# Antibody Fv variants against the Ktedonobacter regulator AlpA

The target was the phage transcriptional regulator AlpA from Ktedonobacter, or possibly one domain of it.

Target sequence: MSKLKRKVAVVESVFLTVKDVADLFQVDRSTVYNWMYYAGLPSMRVGRRSRRFERSQIEAWAKSREG

Starting Fv, with VH and VL each numbered sequentially: VH: QVQLQQSGTELMRPGASVKISCKAFGYTFKNSLMNWMKQRPGQGLDWIGYINTYFGTTTNNRKFKGKATLTVDRSSSTAYMELSSLTSEDSAVYYCARGGYDTGGLAYWGQGTLVTVSA VL: DIVLTQSPTYLAVSLGQRATISCRASESVDYDGFSFLHWYQQKPGQPPKLLIYRASNLASGIPARFSGSGSRTDFTLTINPVETDDVATYYCQQILDDPYTFGSGTKLEIK

This is the structural model for those sequences.
């Protein structure tokens, strides 16, 4: 119980899904995929096709886009 | 407007290495993935890989592991691909390309670099 | 690797008629409600030019006579009406799975 809860909490607090990033930036999920494939938004692969986004990396990426 | 200009034709001997450049104009060389493709004469396209021009990290097609090395020089807005241990199978046109930020797909392509490897 | 097989390899169409080009994937290229398949046009001596992204979206500057449709494993590029400027080779591309792969190509000619 505690190991599973801690693992789930770490994932939710550290890593974001495509939907989480879309919600964070108030854009469509298609925009997040465009950013990932073409605008250098860093992601990590979980399994074959799932993507996760480390919060500090996407914040650094967002700052680099502005200037 | 975005423009990618590649280095010129390379005539090489087997066993040598060659480094192809792709210089970007009309945008800041940040926040993009630079893709590289191979096209042998009269044939289709193979995806070699891409490099993240901000972080310098790469993703390579396993088919080109040990063959192609991707790098960037952000100060000159130039991406590079080095092909090592050249053989006749490496004779092809090589393209750099990047996506558009508001679309999918590779919207901007370099003009291509012909590499010919002869005995 | 996801293999993309295009048909026909060669296509001859009269001016003003419809051209239909098929791209079949060895496995689905759909994920999360999107098809990760693009179409390109390539003329001799030139780099490929993006036509359609994510199966059905027209790229900037591309005439509306180009359209794309399909999902999962079966995709179609349609050119209607065909004009002389459309003589080229057409490629589909998937980017869902690494390595990204291109279709075998379809060469369009005017008969």
């Amino acid at each position: 119980m505690s190991k599973l809860k801690r693992k789930v909490a770490v994932v939710e607090s550290v890593f974001l899904t495509v939907k989480d990033v879309a919600d964070l930036f108030q854009v469509d999920r298609s925009t997040v995929y465009n950013w990932m494939y073409y605008a250098g938004l860093p992601s990590m692969r979980v399994g074959r096709r799932s993507r996760r986004f480390e919060r500090s990396q996407i914040e650094a990426w967002a700052k680099s886009r502005e200037g | 407007q975005v423009q990618l200009q590649q280095s010129g034709t390379e005539l090489m001997r087997p066993g040598a290495s060659v480094k192809i450049s792709c210089k970007a104009f009309g945008y800041t060389f940040k926040n993009s993935l630079m893709n590289w493709m191979k096209q042998r004469p009269g044939q289709g396209l193979d995806w070699i890989g891409y490099i993240n021009t901000y972080f310098g990290t790469t993703t390579n097609n396993r088919k080109f592991k040990g063959k192609a090395t991707l790098t960037v020089d952000r100060s000159s807005s130039t991406a590079y691909m080095e092909l090592s241990s050249l053989t006749s199978e490496d004779s092809a046109v090589y393209y750099c390309a990047r996506g558009g930020y508001d679309t999918g797909g590779l919207a901007y392509w370099g003009q291509g670099t012909l590499v010919t490897v002869s005995a | 690797d996801i293999v993309l097989t295009q048909s026909p390899t060669y296509l001859a169409v009269s001016l003003g008629q419809r051209a239909t080009i098929s791209c079949r994937a060895s496995e689905s290229v759909d994920y999360d409600g999107f098809s990760f398949l693009h179409w390109y046009q390539q003329k001799p001596g030139q780099p490929p030019k993006l036509l359609i992204y994510r199966a059905s979206n027209l790229a900037s500057g591309i005439p509306a006579r180009f359209s794309g449709s399909g999902s999962r494993t079966d995709f179609t590029l349609t050119i209607n009406p065909v004009e002389t400027d459309d003589v080229a080779t057409y490629y589909c591309q998937q980017i869902l799975d690494d390595p990204y792969t291109f279709g075998s190509g379809t060469k369009l000619e005017i008969k």

All structures and binding effects below were computed, not measured.

## CDR-L1 and the target helix around Tyr33

VL F36M was computed to be strongly unfavorable. In the starting design, which served as the first baseline, this CDR-L1 phenylalanine lay against Tyr33 and Tyr37 on a target helix. With methionine, the complex could not be modelled with confidence. Methionine is hydrophobic but flexible and has no flat face, so these tyrosines probably need a ring to rest on.

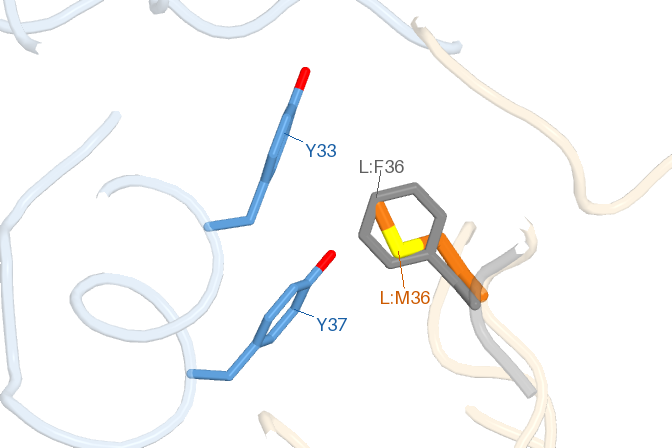
VL F36M is shown with the old side chain in gray, the new one in orange, and target Tyr33 and Tyr37 in blue. In every panel, a dashed line is a polar contact in that particular model; the text goes by what most predictions agree on, which may be fewer bonds.

VH G104L + VL D32Y gave a much poorer predicted binder. VL Asp32 had made a salt bridge and a backbone hydrogen bond with target Arg29, and had both hydrogen-bonded to and leaned on target Tyr33. VH Gly104, in CDR-H3, had only grazed target Asn34 and Tyr38. The variant had no reliable binding geometry. Losing the negative charge beside the arginine was a plausible cause, but the leucine's share could not be separated.

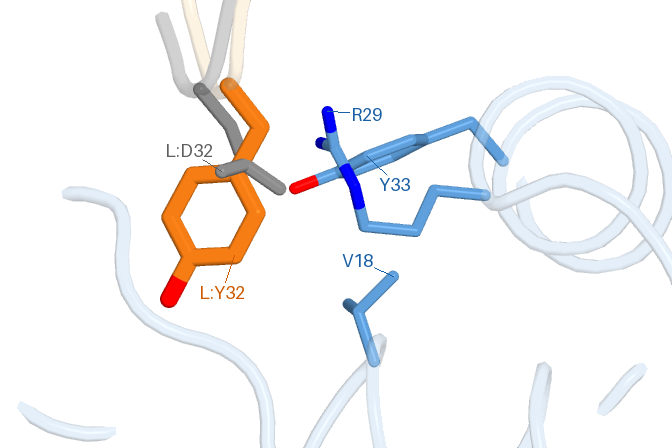
VL D32Y is laid onto the earlier design's pose, near target Val18, Arg29 and Tyr33.

With VL S35T, predicted binding was about the same. Neither serine nor threonine at this CDR-L1 position kept a consistent contact with the target, which may be why the extra methyl group mattered little. Elsewhere, VL Asp97 gained packing against target Arg48. The substitution was not kept.

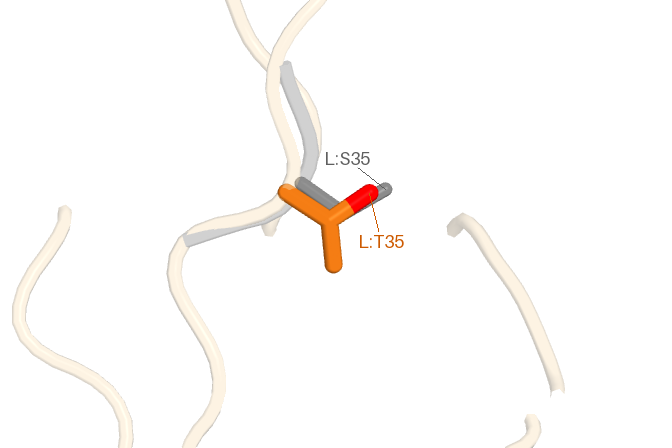
VL S35T is shown with no target residue close enough to be drawn.

VL F34E was expected to reduce affinity sharply. The phenylalanine had covered target Arg29, Ser30 and Tyr33, and the glutamate variant could not be placed with confidence. A nearby arginine might seem to invite an acid, but this one already paired with VL Asp32. The position more likely needed a broad nonpolar surface, and burying a carboxylate carries a cost in lost hydration.

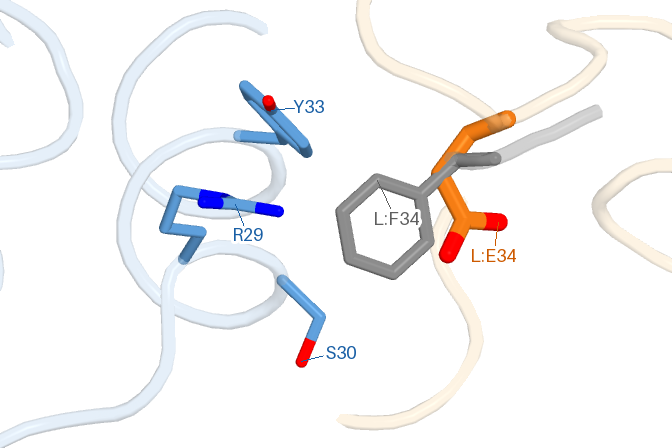
VL F34E appears beside target Arg29, Ser30 and Tyr33.

VL S28T was computed to be neutral, and the baseline stayed as it was. Both the serine and the threonine only brushed target Arg49, consistent with a peripheral CDR-L1 site that accepts either small hydroxyl side chain.

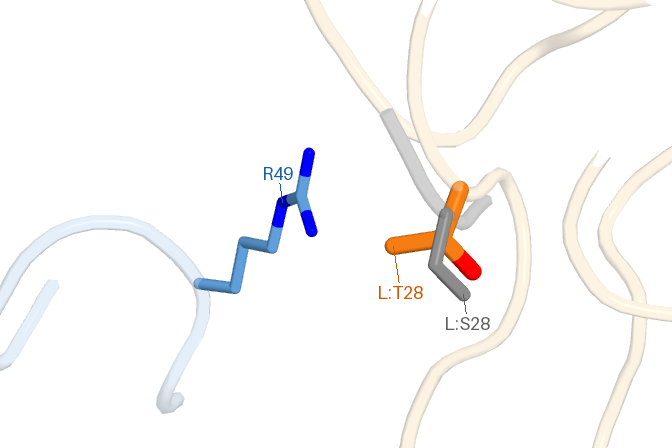
VL S28T is drawn with target Arg49.

## CDR-H3 and the VL loops around target Tyr37 and Tyr38

For VH Y101F + VL L96I, predicted binding was stronger, and the pair entered the baseline. In CDR-H3, VH Tyr101 had rested on target Ala39, whereas phenylalanine also reached target Trp35 and Arg65. In CDR-L3, isoleucine lay against target Arg49 as leucine had. The backbones of VL Ser28 and Asp30 gained hydrogen bonds to that arginine, while VL Glu27 lost its salt bridge to it, and VL Tyr31 added packing against target Tyr33. Removing the hydroxyl may have let the VH ring settle beside the tryptophan, although neither substitution was tested alone.

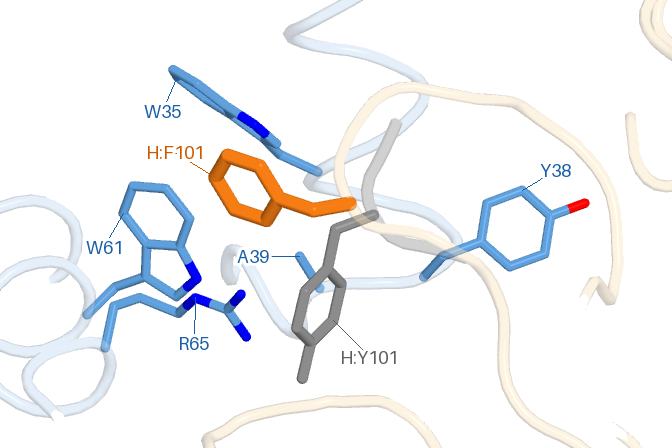
VH Y101F is shown among target Trp35, Tyr38, Ala39, Trp61 and Arg65.

VH G105T + VL Y31L was computed to be highly unfavorable against the new baseline. The backbone of VH Gly105 had hydrogen-bonded to target Tyr38, which threonine scarcely reached. VL Leu31 preserved the packing against target Tyr33 and Arg49 but gave up the tyrosine's packing and hydrogen bond with target Ser50. The hydrogen bond from VL His38 to target Tyr38 also went, as did the contact of VL Tyr100 with target Tyr37, though VL Glu27 regained its salt bridge to target Arg49. Each substitution removed a polar interaction, so either could have contributed.

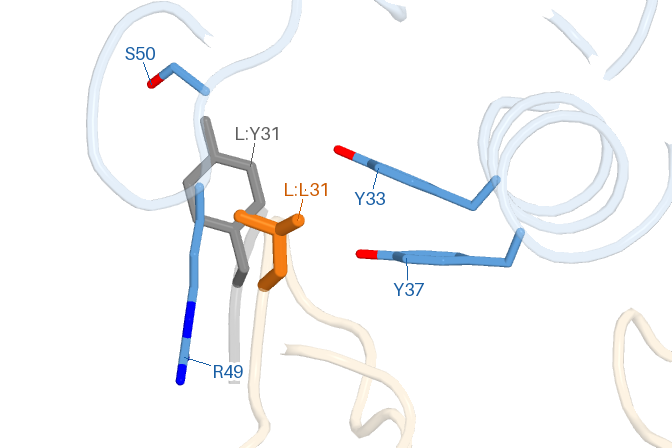
VL Y31L appears with target Tyr33, Tyr37, Arg49 and Ser50.

VH G105K, on its own, made predicted binding far weaker. The glycine's backbone hydrogen bond to target Tyr38 could not be followed, because the variant gave no dependable model of the complex. A long, charged side chain may have been hard to accommodate where CDR-H3 passed close to the target helix.

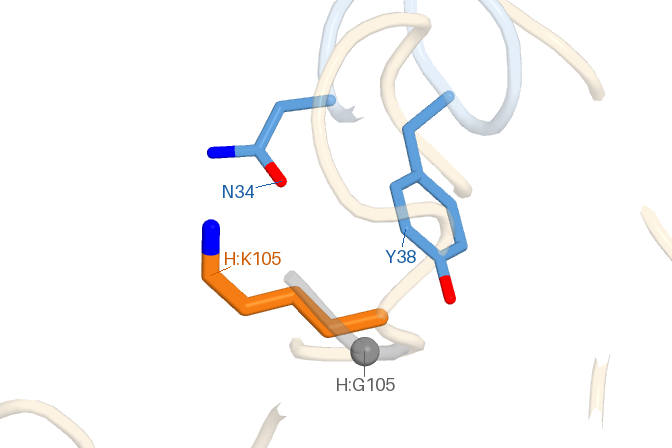
VH G105K is laid onto the earlier design's pose, next to target Asn34 and Tyr38.

VH G105N was a poorer predicted binder than the baseline. Asparagine lost the backbone hydrogen bond to target Tyr38 and found no lasting contact of its own. VH Leu33 also lost its packing against target Tyr38, and VH Phe101 its packing against target Trp35. Since even a modest, neutral side chain disturbed other contacts, the loop probably depended on glycine's small size or backbone freedom.

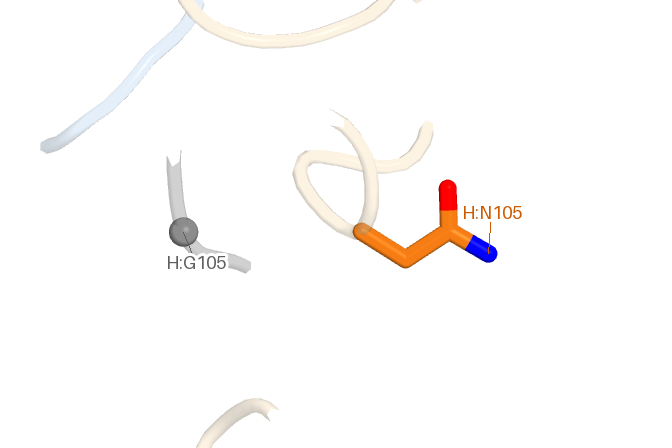
VH G105N is shown with the old binder laid onto the new pose and no target residue near enough to be drawn.

VL Y100R was expected to enhance affinity and was carried forward. The CDR-L3 tyrosine had lain against target Tyr37, whereas arginine hydrogen-bonded to that residue's backbone. Carbonyls near the end of a helix often lack partners, and arginine is a long donor well suited to reaching one. That bond may have outweighed the packing lost here and elsewhere, between VH Leu33 and target Tyr37 and between VL Ile95 and target Tyr38.

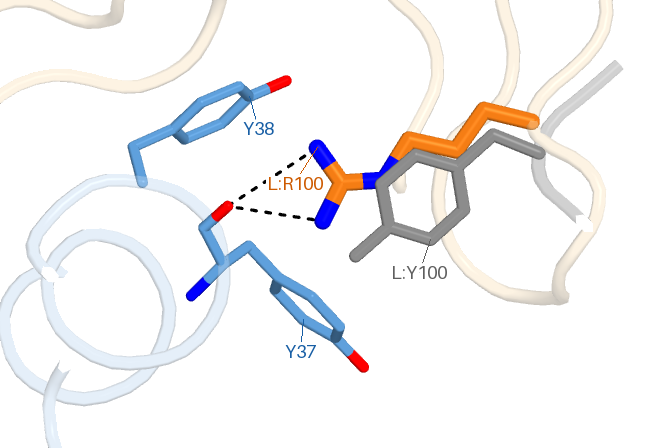
VL Y100R is drawn beside target Tyr37 and Tyr38.

## The VH loops along target Asn34 to Gly40

VH D102G + T103F left predicted binding essentially unchanged and was not adopted. At VH position 102, glycine kept the backbone hydrogen bond to target Asn34 but lost the aspartate's bond to target Trp35. Phenylalanine, like the threonine before it, only skimmed target Asn34 and Tyr38. Elsewhere, VH Asn31 and Asn52 gained hydrogen bonds to target Arg65 and Gly40, respectively, and VH Leu33 again met target Tyr37, while VH Lys30 and Asn31 lost packing. These gains and losses may have cancelled out.

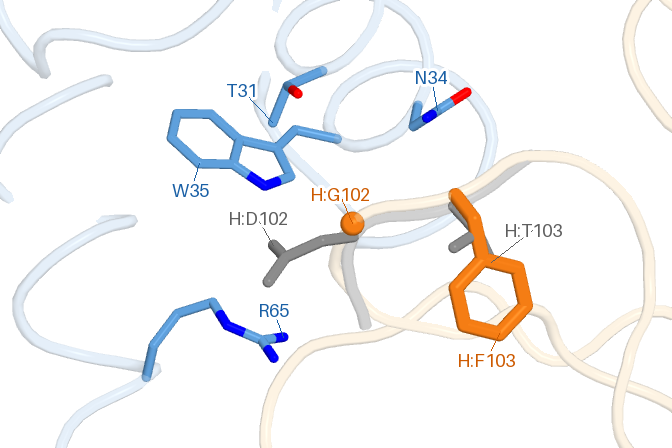
VH D102G + T103F is shown with target Thr31, Asn34, Trp35 and Arg65.

VH G104N was computed to be favorable and became part of the baseline. By this stage the glycine had a backbone hydrogen bond to target Asn34. Asparagine retained it and added packing against the same residue. VH Phe101 gained a backbone hydrogen bond to target Trp35 and contact with target Trp61, and VH Ser32 bonded to the backbone of target Tyr38, although VH Lys30 came off target Arg65. A compact polar side chain apparently suited this polar patch and may have helped seat CDR-H3. The earlier leucine here was no clean comparison, having come with VL D32Y.

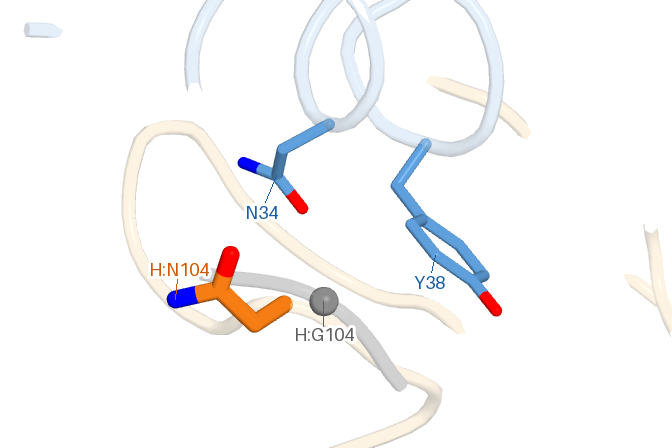
VH G104N appears next to target Asn34 and Tyr38.

Predicted binding was much weaker with VH S32F + VL F36L. In CDR-H1, the serine had hydrogen-bonded to the backbone of target Tyr38, while VL Phe36 had still lain against target Tyr33 and Tyr37. No trustworthy arrangement emerged for the variant. One substitution replaced a small hydroxyl group with a bulky ring, and the other removed the same ring as VL F36M had, so either or both could have been responsible.

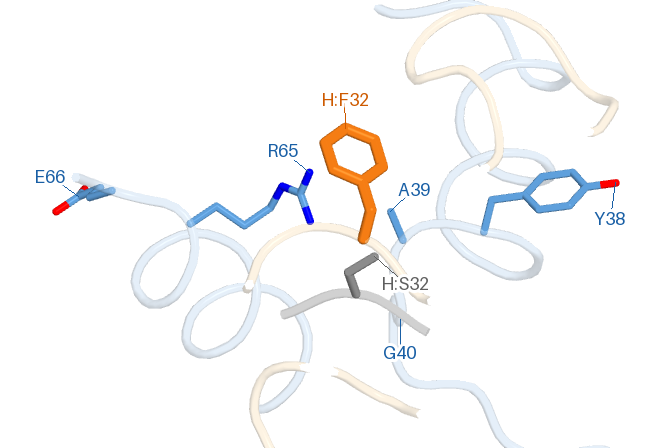
VH S32F is shown among target Tyr38, Ala39, Gly40, Arg65 and Glu66.

VH G99Q + F101T was a far poorer predicted binder. VH Phe101 had nestled against target Trp35, Trp61 and Arg65, with its backbone bonded to target Asn34 and Trp35, whereas VH Gly99 had made only marginal contact with target Tyr38. The variant's position on the target was left uncertain. Threonine was probably too small to replace the ring, and glutamine may have crowded the base of CDR-H3, but the effects were not isolated.

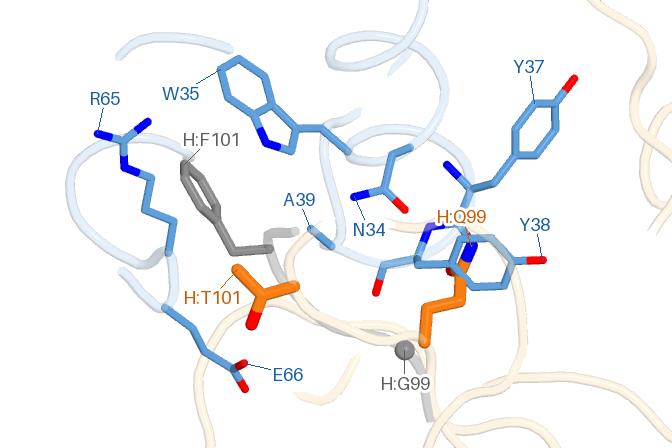
VH G99Q + F101T is laid onto the earlier design's pose, with target residues including Asn34, Trp35, Tyr38 and Arg65.

VH G105F was expected to reduce affinity. In this baseline the glycine only lightly touched target Asn34 and Tyr38, and phenylalanine managed just a glancing contact with the latter. VH Asn104 gained packing against target Tyr38, but VH Arg98 lost its salt bridge to target Glu66, VH Gly100 its backbone bond to target Asn34, and VH Asn31 its contact with target Gly40. As with asparagine here, the losses spread to other residues, suggesting that glycine mattered for the shape of the loop.

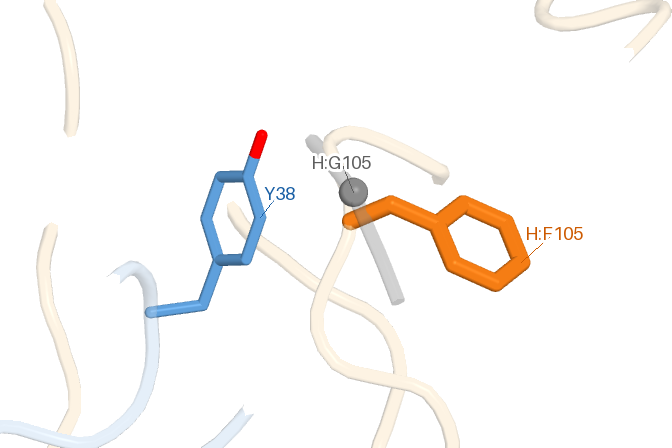
VH G105F is drawn with target Tyr38.

VH N104H was neither a better nor a poorer predicted binder, so asparagine stayed. Histidine kept the packing against target Asn34 without the backbone hydrogen bond, and VH Lys30 returned to target Arg65. The position seemed to accept either polar side chain, perhaps because both could rest on the target asparagine.

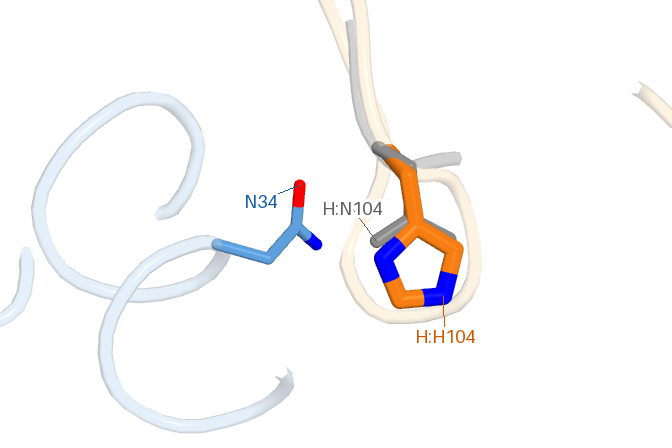
VH N104H appears beside target Asn34.

VH L33F + F55L was computed to make little difference and was not retained. In CDR-H1, phenylalanine added target Tyr37 to the leucine's contacts with target Tyr38 and Gly40, but lost the main-chain hydrogen bond with Tyr38. In CDR-H2, VH Leu55 lay against target Pro42, where the phenylalanine had only grazed target Ser64. VH Asn52 gained a bond to the backbone of target Gly40, VH Asn31 exchanged target Gly40 and Trp61 for Arg65, and VH Lys30 left target Glu66. The contacts seemed to have been redistributed without net benefit.

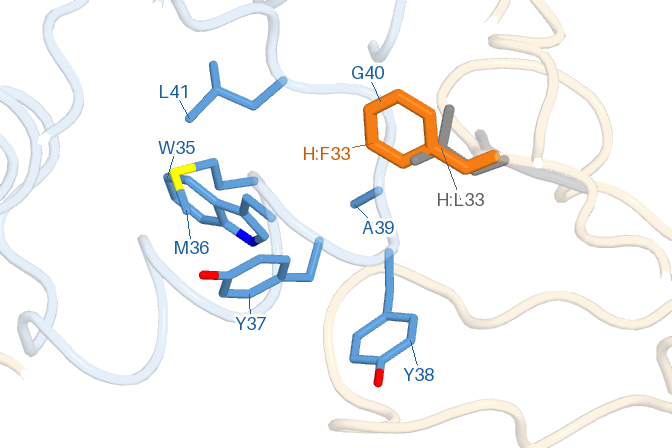
VH L33F is shown along target Trp35 to Leu41, including Tyr37, Tyr38 and Gly40.

## The whole interface

The best design carried VH Y101F + G104N and VL L96I + Y100R. It was a far better predicted binder than the starting Fv, and its interface was modelled with confidence.

Final sequences: VH: QVQLQQSGTELMRPGASVKISCKAFGYTFKNSLMNWMKQRPGQGLDWIGYINTYFGTTTNNRKFKGKATLTVDRSSSTAYMELSSLTSEDSAVYYCARGGFDTNGLAYWGQGTLVTVSA VL: DIVLTQSPTYLAVSLGQRATISCRASESVDYDGFSFLHWYQQKPGQPPKLLIYRASNLASGIPARFSGSGSRTDFTLTINPVETDDVATYYCQQIIDDPRTFGSGTKLEIK

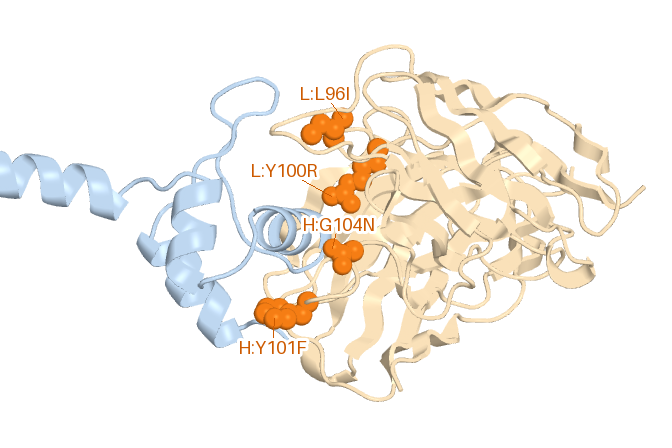
The whole final complex is shown with the target in pale blue, the binder in pale orange, and the side chains that differ from the start as orange spheres.

On the VL side, the predictions favored aromatic rings against the target helix bearing Arg29, Tyr33 and Tyr37. VL Phe34 and Phe36 had the clearest support, since a single substitution at either greatly weakened predicted binding. At VL position 100, an arginine able to bond to the backbone of target Tyr37 was preferred over tyrosine. The models also supported an acid at VL Asp32 for target Arg29 and a hydrogen-bonding ring at VL Tyr31 for target Ser50, though both were changed only in pairs. VL Glu27 and Asp97 complemented the basic target loop at Arg48 and Arg49 but were never varied.

On the VH side, the predictions favored a polar residue at position 104, asparagine or histidine, against target Asn34, and glycine at position 105. They also favored phenylalanine at VH position 101, among target Trp35, Trp61 and Arg65, with the caveat that it arrived together with VL Ile96.

The changes to avoid, by these predictions, were removing the CDR-L1 rings, putting an acid in place of VL Phe34, and adding a side chain at VH Gly105. Extra bulk at positions with little target contact, such as VL Ser28 and Ser35, brought no computed gain.